The binder covers a broad surface on a bacterial CobQ/CobB/MinD/ParA nucleotide binding domain-containing protein. This surface spans several helices, neighbouring strands and loops, and it mixes aromatic and small nonpolar side chains with polar groups. The binder is a 64-residue minibinder with an N-terminal loop followed by two helices.

Target sequence: MKGIAVVGTRGGVGKTSICHLLALGAAWKNIPAYLMHTDNREPISVNGRAYTFYDARKPETLSTLMGAAMNNDGLCIVDSGGNRPKFDKWIAESVDLVLMPITPDPESVDMALLHMQQLEEYGAKNVRFLLNMVSSNKNEQARDFRKYFYKIPEDKIIGKLKKVAAVKRLRESDTEPFKTPPSNVNNLSRTLYFMVKSALENIEESEEKEQSMKV

Starting binder sequence: SFKRFPPSEEEKAELIAGLQSLADFADDYLKKTPANDPKTADGRFQASNEKRSMEELVKMTKKM

Backbone model:
């Protein structure tokens, strides 16, 4: 079982939508996904999803769920708000990957870099970034990288996702349970799952090489 | 690996009830929709995944 925390300290970076998109992508690939809501905001809906979505804001609930889920195959996803030092320390000690969605603006980048530093001080080994809501125009993407993302170490970027308006609805209640999202949302979910799976595999390979290297 | 704290029996019971309720919701959807119909295939796939995931967590929580 792999544990992932999706962390953001600014509204509008798409943290919660990315969590649901990742869980959906895993589910479409027949991988069990366990999405744990730990942000202080009230969760919108828990029913009628292809994956487990559970309110884990109580620390006892989160600890029990993580203990149970980590004994199974699949993907464990913690939807986390930032700026909770005791919880951030728990994340740094507990997950295999910290994923930070960032958008093409200076505040998003600066806050993400500060939060990465704080998590690394707590012992986080694998902080990575997802460039979210990027333009579909390649020239604008390159400009945004030069203007906003240049501070982010390129080897810590797992990929980029374009903005798709319908992604926001994944975290919302629906009158029809188990309704299939639009195909562009489903395709994006699979792309995100592949990016995260690849990042986890690269982390595992790096750790294996470190173990095998003897002085 | 995650640190693991033994839950109290009350915490286990509350979690099991919540997870079972979600599994029952998915099971009800499966009972009420036709199998082998293209119109319900995606919905039934999603419900089957939710039911499976929740039932596995119930099993593991009971073992803690």
């Amino acid at each position: 079982m792999k544990g992932i925390a999706v962390v953001g300290t600014r509204g509008g970076v798409g943290k919660t939508s990315i969590c649901h998109l990742l869980a959906l992508g895993a589910a479409w690939k027949n991988i069990p996904a366990y999405l744990m809501h730990t942000d202080n905001r009230e969760p919108i809906s828990v029913n009628g999803r292809a994956y487990t979505f559970y309110d884990a804001r109580k620390p006892e609930t989160l600890s029990t769920l993580m203990g149970a889920a980590m004994n199974n195959d699949g993907l464990c996803i913690v939807d986390s708000g930032g700026n909770r030092p005791k919880f951030d320390k728990w994340i740094a000690e507990s997950v295999d990957l910290v994923l930070m969605p960032i958008t093409p603006d200076p505040e998003s980048v600066d806050m993400a870099l500060l939060h990465m530093q704080q998590l690394e001080e707590y012992g986080a080994k694998n902080v990575r970034f997802l460039l979210n809501m990027v333009s579909s125009n390649k020239n604008e993407q390159a400009r945004d990288f030069r203007k906003y993302f240049y501070k982010i170490p390129e080897d810590k970027i797992i990929g980029k996702l374009k903005k798709v308006a319908a992604v926001k609805r994944l975290r919302e209640s629906d009158t029809e349970p188990f309704k299939t999202p639009p195909s562009n949302v489903n395709n994006l979910s699979r792309t995100l799952y592949f990016m995260v799976k690849s990042a986890l595999e690269n982390i595992e390979e790096s750790e294996e090489k470190e173990q095998s290297m003897k002085v | 690996s995650f640190k693991r704290f033994p839950p109290s029996e009350e915490e286990k019971a509350e979690l099991i009830a919540g997870l079972q309720s979600l599994a029952d919701f998915a099971d009800d959807y499966l009972k009420k929709t036709p199998a082998n119909d293209p119109k319900t295939a995606d919905g039934r796939f999603q419900a089957s995944n939710e039911k499976r995931s929740m039932e596995e967590l119930v099993k593991m929580t009971k073992k803690m």

Nothing here is measured in the laboratory: all structures and binding effects are computed predictions. Each step makes one or more mutations in the binder, always starting from the best design so far and compared with it.

## Step 1: Pro7Met

How does Pro7Met affect complex formation with the target? Complex formation is predicted to be strongly favoured, and the mutation is kept. In the binder's N-terminal loop, proline touches only target Thr64, whereas methionine also reaches Glu60 and Thr61. Binder Phe5 gains contacts too, including a backbone hydrogen bond to target Ser63. A longer side chain and a freer backbone probably let the loop settle against this helix.

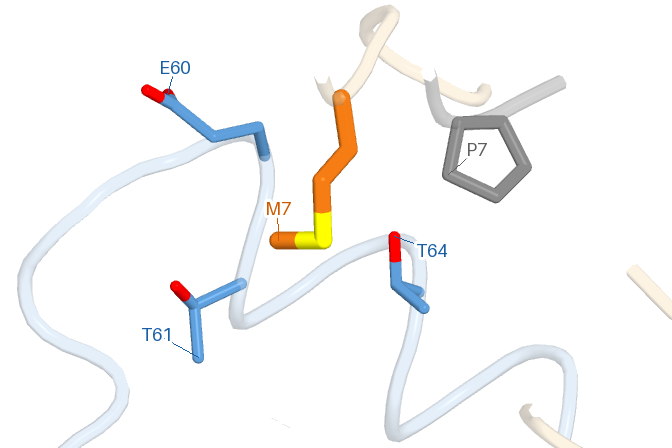
Pro7Met with target Glu60, Thr61 and Thr64, showing the old side chain in gray, the new one in orange and target residues in blue. These views use one predicted model apiece and draw its polar contacts as dashes; the text counts only contacts that most of the models share.

## Step 2: Met60Tyr

Does Met60Tyr reduce the binder's affinity for the target? No, predicted affinity stays about the same, and methionine remains. Near the end of the second helix, either side chain rests on target Ala68 and Asn71. The ring adds target Gly67, but contacts elsewhere come and go, with no apparent net benefit.

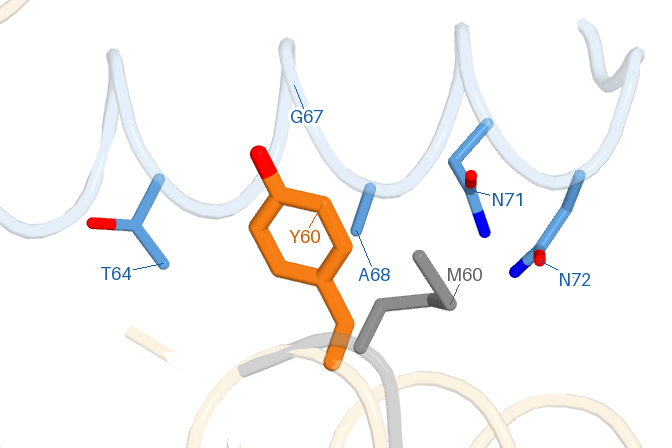
Met60Tyr with target Gly67, Ala68 and Asn71.

## Step 3: Leu19Gln

Is it true that Leu19Gln would impair recognition of the target? Yes, predicted recognition is severely impaired, so leucine stays. From the first helix, it lies against target Tyr54 and Leu65. The variant cannot be placed reliably, so its contacts are unknown, but burying a polar amide in this hydrophobic patch is probably costly.

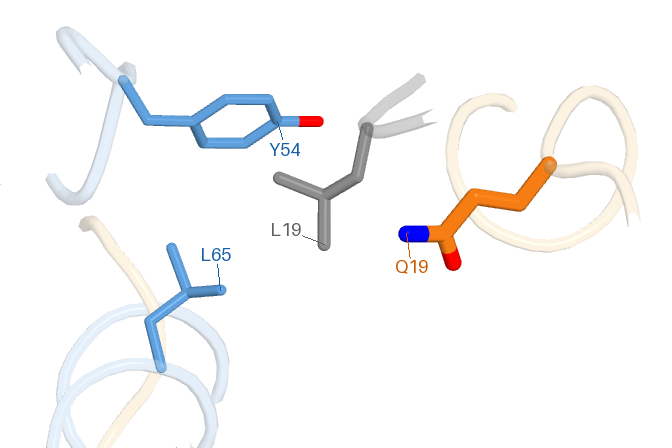
Leu19Gln, with the variant laid onto the earlier design's pose, beside target Tyr54 and Leu65.

## Step 4: Leu15Phe, Leu22Val and Gln46Glu

What do Leu15Phe, Leu22Val and Gln46Glu do to complex formation? It is predicted to be strongly disfavoured, and all are dropped. Both first-helix leucines contact target Tyr54, while binder Gln46, on the second helix, hydrogen-bonds to the backbone of target Phe178. No dependable binding arrangement emerges for the variant. Altered hydrophobic shapes or the swap of a hydrogen-bond donor for a negative charge could be responsible.

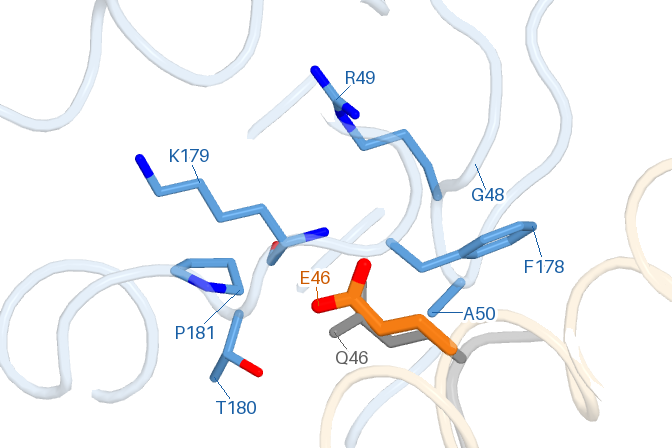
Gln46Glu with target Ala50, Phe178 and nearby loop residues.

## Step 5: Pro6Tyr and Leu15Val

Do Pro6Tyr and Leu15Val reduce affinity? Yes, predicted affinity falls sharply, and neither is kept. Binder Pro6 only grazes target Glu60, and tyrosine finds no lasting partner. Binder Leu15 spans target Tyr54, Thr64 and Leu65, while the shorter valine reaches only Leu65. Binder Leu19 and Leu22 also lose contacts, suggesting a loosened hydrophobic cluster, although the loop mutation may contribute.

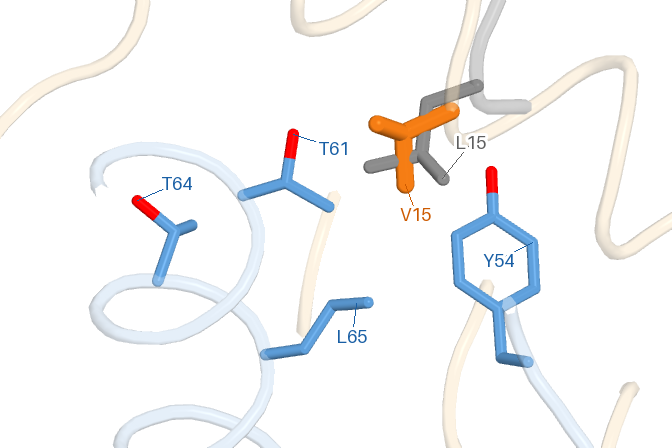
Leu15Val with target Tyr54, Thr61, Thr64 and Leu65.

## Step 6: Phe25Asp

Would Phe25Asp impair recognition? Yes, recognition is predicted to suffer, so phenylalanine stays. Its ring extends from the first helix to two target loops, touching Asn47, Gly48, Pro177 and Phe178. Aspartate holds no consistent contact, probably because a short, charged group prefers water and cannot replace that broad packing surface.

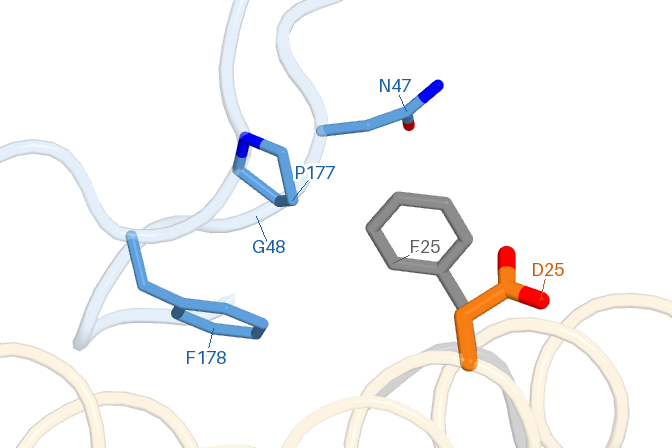
Phe25Asp with target Asn47, Gly48, Pro177 and Phe178.

## Step 7: Phe2Val and Arg4Gln

How does complex formation respond to Phe2Val and Arg4Gln? It is predicted to be favoured, and both loop mutations carry forward. Valine keeps target Met66 and Trp90, gives up Met70 and Ser94, and adds Ser63. Where arginine merely brushes target Ser63, glutamine lies against it and hydrogen-bonds to its backbone. The loop may fit more closely, though neither mutation can be credited alone.

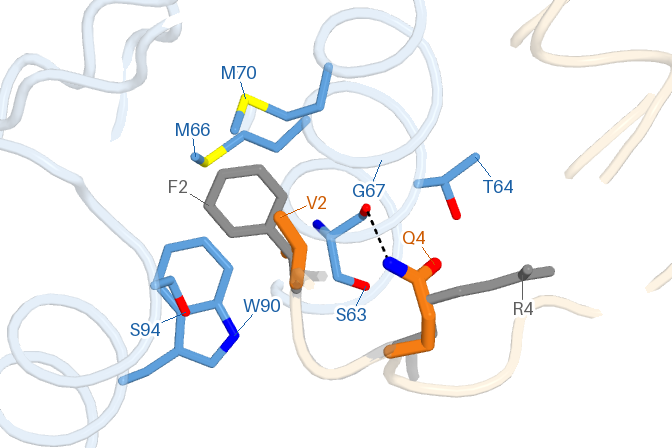
Phe2Val and Arg4Gln with target Ser63, Met66, Met70 and Trp90.

## Step 8: Ala47Arg and Glu50Ile

Do Ala47Arg and Glu50Ile lower affinity? Yes, a large loss is predicted, and both are discarded. On the second helix, alanine sits against target Phe178, whereas arginine only skims Gly48 and Pro177. Isoleucine keeps glutamate's contact with target Arg49 but trades Phe178 for Ala50 and Tyr51. Binder Leu22 and Phe25 lose contacts too, so added bulk or altered charge may unsettle this region.

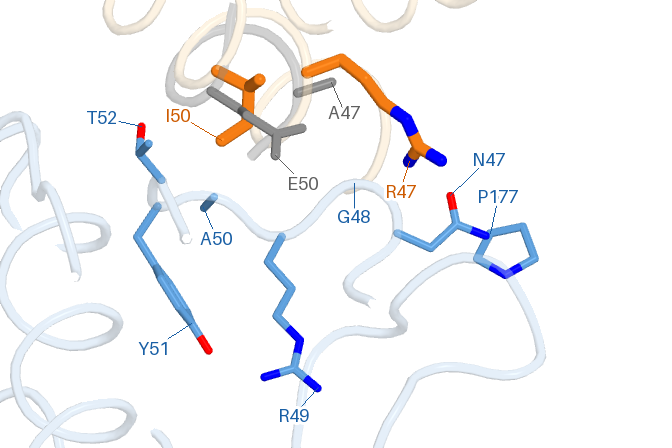
Ala47Arg and Glu50Ile with target Gly48, Arg49, Tyr51 and Pro177.

## Step 9: Asn49Gln and Glu50Gln

Is it true that Asn49Gln and Glu50Gln would impair recognition? No, predicted recognition holds steady, and the pair is not adopted. Binder Gln49 preserves the hydrogen bond to the backbone of target Ala27 and adds one to Asn30. Binder Gln50 touches target Arg49 and Phe178 as glutamate does. New hydrogen bonds may gain little when they replace bonds to water.

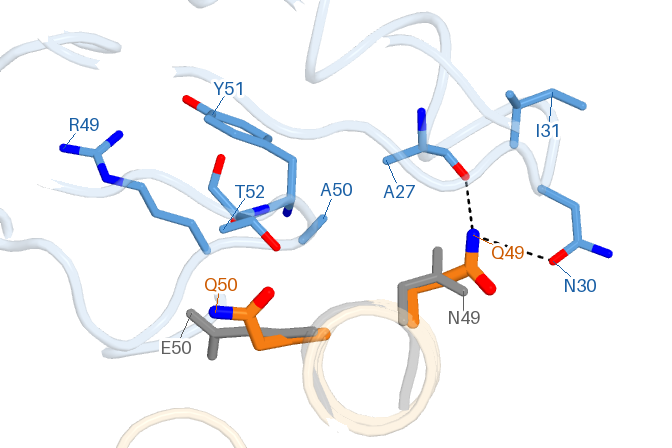
Asn49Gln and Glu50Gln with target Ala27, Asn30 and Arg49.

## Step 10: Val2Asp and Gly43Tyr

What happens to complex formation with Val2Asp and Gly43Tyr? It is predicted to be strongly disfavoured, and neither is retained. Aspartate abandons valine's contacts with target Met66 and Trp90, and binder Lys3 and Gln4 lose their hydrogen bonds. On the second helix, glycine hardly meets the target, while tyrosine engages its Glu176, Phe178 and Lys179. A charge that dislodges the loop from a nonpolar patch is a plausible cause, but the tyrosine may also cost something.

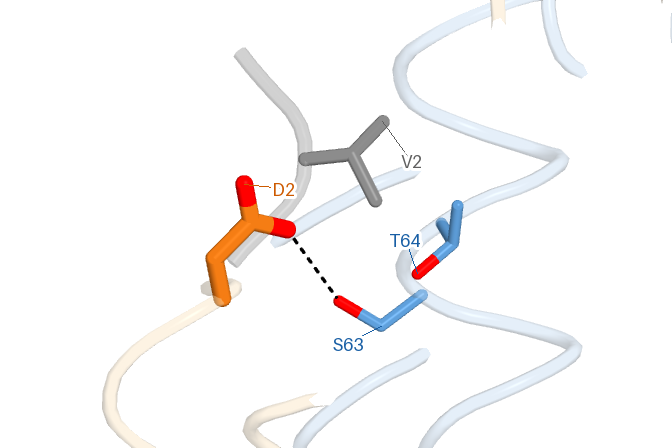
Val2Asp, with the old binder laid onto the new pose, beside target Ser63 and Thr64.

## Step 11: Ser53Thr and Glu56Ile

Do Ser53Thr and Glu56Ile reduce affinity? No, they raise predicted affinity, and both second-helix mutations are kept. Threonine retains serine's contact with target Tyr34 and hydrogen bond to Thr52, adding contact with Pro32 and a bond to the Thr52 backbone. Isoleucine, like glutamate, leans on target Asn72. The pair may help by adding nonpolar surface while preserving the hydroxyl.

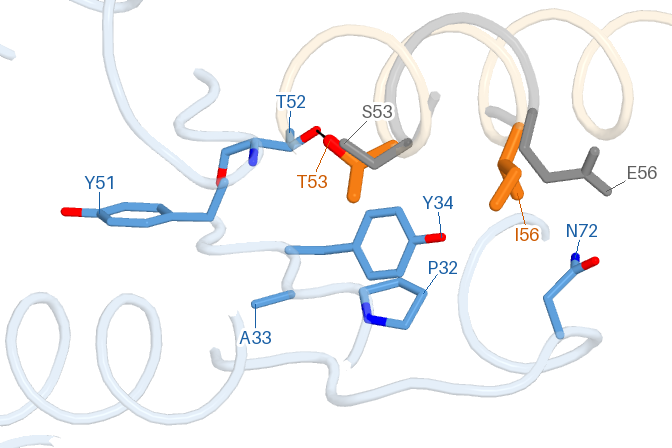
Ser53Thr and Glu56Ile with target Pro32, Tyr34, Thr52 and Asn72.

## Step 12: Glu50Gln

Would Glu50Gln alone impair recognition? No, recognition is predicted to stay level, so glutamate remains. Both side chains are modelled as bonding to the backbone of target Gly48 and Arg49. Glutamine adds a backbone bond at target Tyr51 but loses touch with Asn47. The negative charge appears dispensable.

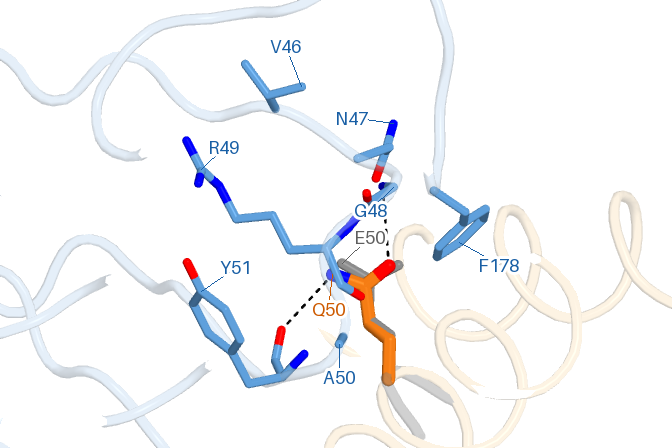
Glu50Gln with target Gly48, Arg49, Tyr51 and Phe178.

## Step 13: Gln46Phe, Glu50Gln and Ile56Leu

How do Gln46Phe, Glu50Gln and Ile56Leu affect complex formation? It is predicted to be disfavoured, and the set is dropped. Phenylalanine adds contacts with target Leu24 and Ala27 but forfeits the hydrogen bond to the Phe178 backbone. Binder Gln50 bonds to the backbone of target Tyr51 and Thr52, and leucine still meets target Asn72. Since Glu50Gln alone is neutral, the ring is a plausible cause, though it is not tested separately.

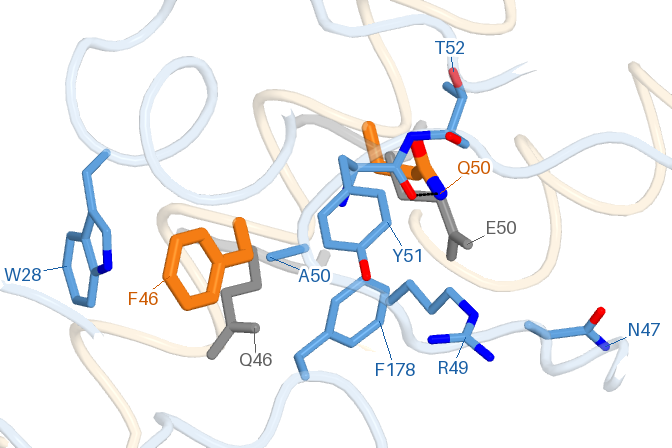
Gln46Phe and Glu50Gln with target Trp28, Ala50, Tyr51 and Phe178.

## Step 14: Leu22Ile, Glu50Gln and Met54Ser

Do Leu22Ile, Glu50Gln and Met54Ser weaken affinity? No, predicted affinity rises, and all three carry forward. Isoleucine keeps leucine's contacts with target Val46 and Tyr54. On the second helix, serine hydrogen-bonds to target Thr52, which methionine only packs against. Binder Gln50 bonds to the backbone of target Val46 and Tyr51 as well as Gly48 and Arg49. Glu50Gln is neutral alone, so the gain seems to need its companions; perhaps the smaller serine allows a closer approach.

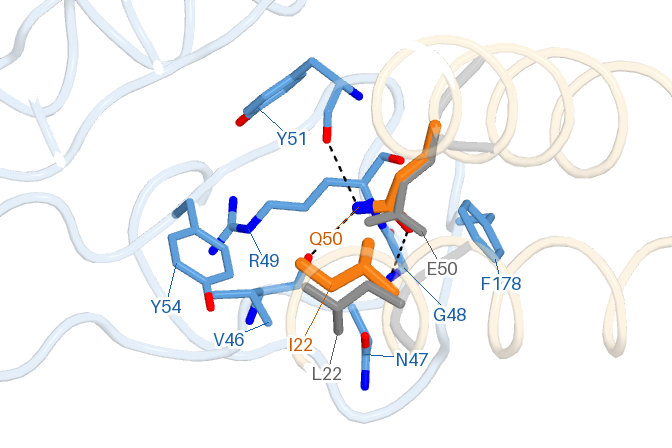
Glu50Gln and Leu22Ile with target Val46, Gly48, Arg49, Tyr51 and Tyr54.

## Step 15: Asp42Thr and Asn49Ser

Is it true that Asp42Thr and Asn49Ser would impair recognition? No, predicted recognition is essentially unchanged, and neither is adopted. Early in the second helix, threonine keeps aspartate's contacts with target Trp28 and Thr180 without the hydrogen bond to Thr180. Serine bonds to the target backbone at Ala50 instead of Ala27. Neither original bond seems essential.

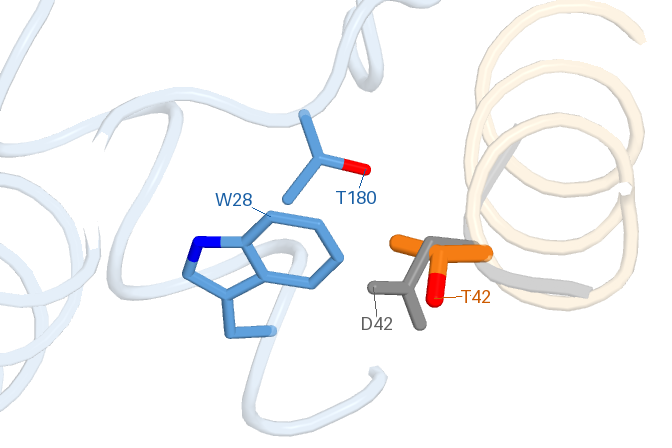
Asp42Thr with target Trp28 and Thr180.

## Step 16: Phe25Tyr

What does Phe25Tyr do to complex formation? It is predicted to leave it about the same, so phenylalanine stays. Both rings contact target Asn47, Pro177 and Phe178. Taken with the loss from aspartate, this suggests that ring packing matters here and the extra hydroxyl is simply tolerated.

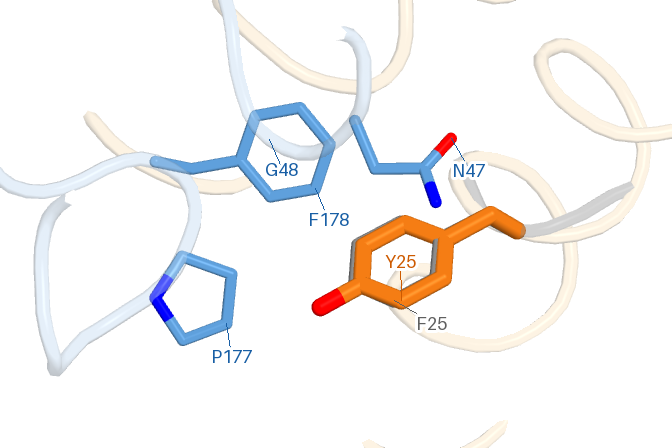
Phe25Tyr with target Asn47, Gly48, Pro177 and Phe178.

## Step 17: Lys3Ser and Gln50Tyr

Do Lys3Ser and Gln50Tyr reduce affinity? Yes, predicted affinity drops steeply, and both are rejected. Serine preserves lysine's backbone hydrogen bond to target Trp90. Tyrosine presses against target Gly48, Tyr51, Thr52 and Phe178 but loses all of glutamine's bonds to the target backbone. That lost network is the likelier cause, though the mutations are not separated.

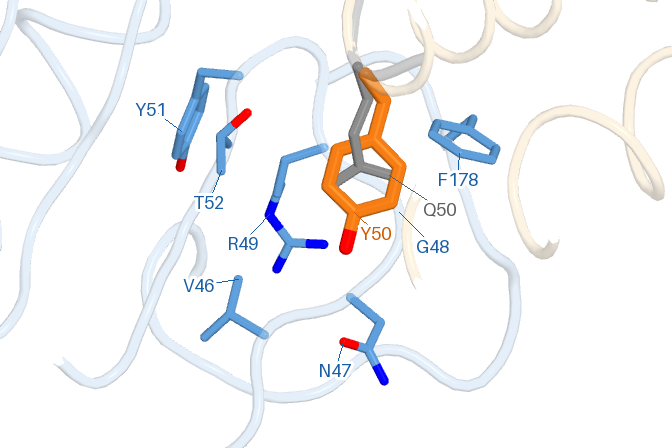
Gln50Tyr with target Val46 through Thr52 and Phe178.

## Step 18: Ala26Gly and Leu57Asn

Would Ala26Gly and Leu57Asn impair recognition? Yes, predicted recognition worsens, and neither is kept. Alanine and glycine both scarcely reach target Phe178. On the second helix, leucine spans target Tyr34, Thr52, Ala68 and Ala69, while asparagine retains only Tyr34. Lost hydrophobic packing may explain the decline, and glycine could also destabilize the first helix.

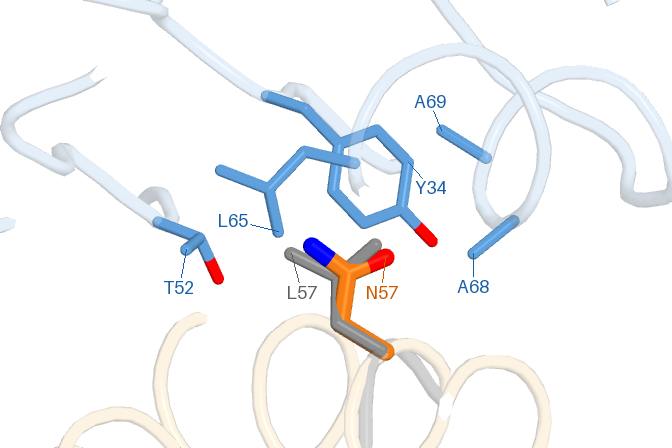
Leu57Asn with target Tyr34, Thr52, Ala68 and Ala69.

## What this target wants from a binder

The best design overall comes from step 14 and carries Phe2Val, Arg4Gln, Pro7Met, Leu22Ile, Glu50Gln, Ser53Thr, Met54Ser and Glu56Ile. It ranks far above the start in the predictions, and its interface is modelled with confidence.

Final binder sequence: SVKQFPMSEEEKAELIAGLQSIADFADDYLKKTPANDPKTADGRFQASNQKRTSEILVKMTKKM

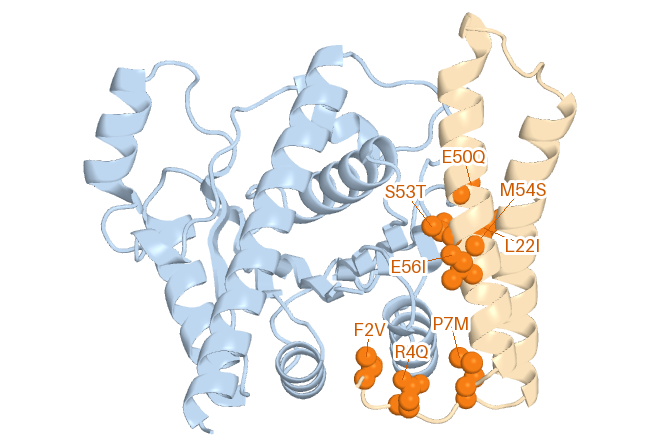
The whole final complex, with the target pale blue, the binder pale orange and side chains that differ from the start as orange spheres.

The predictions favour nonpolar binder side chains across much of the interface. Leu15, Leu19 and Ile22 gather around target Tyr54, an aromatic ring at binder position 25 covers target Pro177 and Phe178, and binder Leu57 bridges target Tyr34 and Ala68. In the binder's loop, Met7 is the only gain isolated to one mutation, while Val2 and Gln4 are favoured as a pair.

In the middle of the second helix, the predictions favour polar groups that meet the target backbone: glutamine at binder position 46, glutamine or glutamate at 50, and small hydroxyl side chains at 53 and 54 facing target Thr52. Binder Ile56 is favoured alongside Thr53, and positions 42, 49 and 60 tolerate the alternatives tried.

The clearest things to avoid are a polar amide at binder position 19 and a short acid at 25. Combined mutations argue, less directly, against a charge at 2, a different size at 15, acidic or aromatic residues at 46, a bulky charge at 47, hydrophobic or aromatic residues at 50, and a polar residue at 57.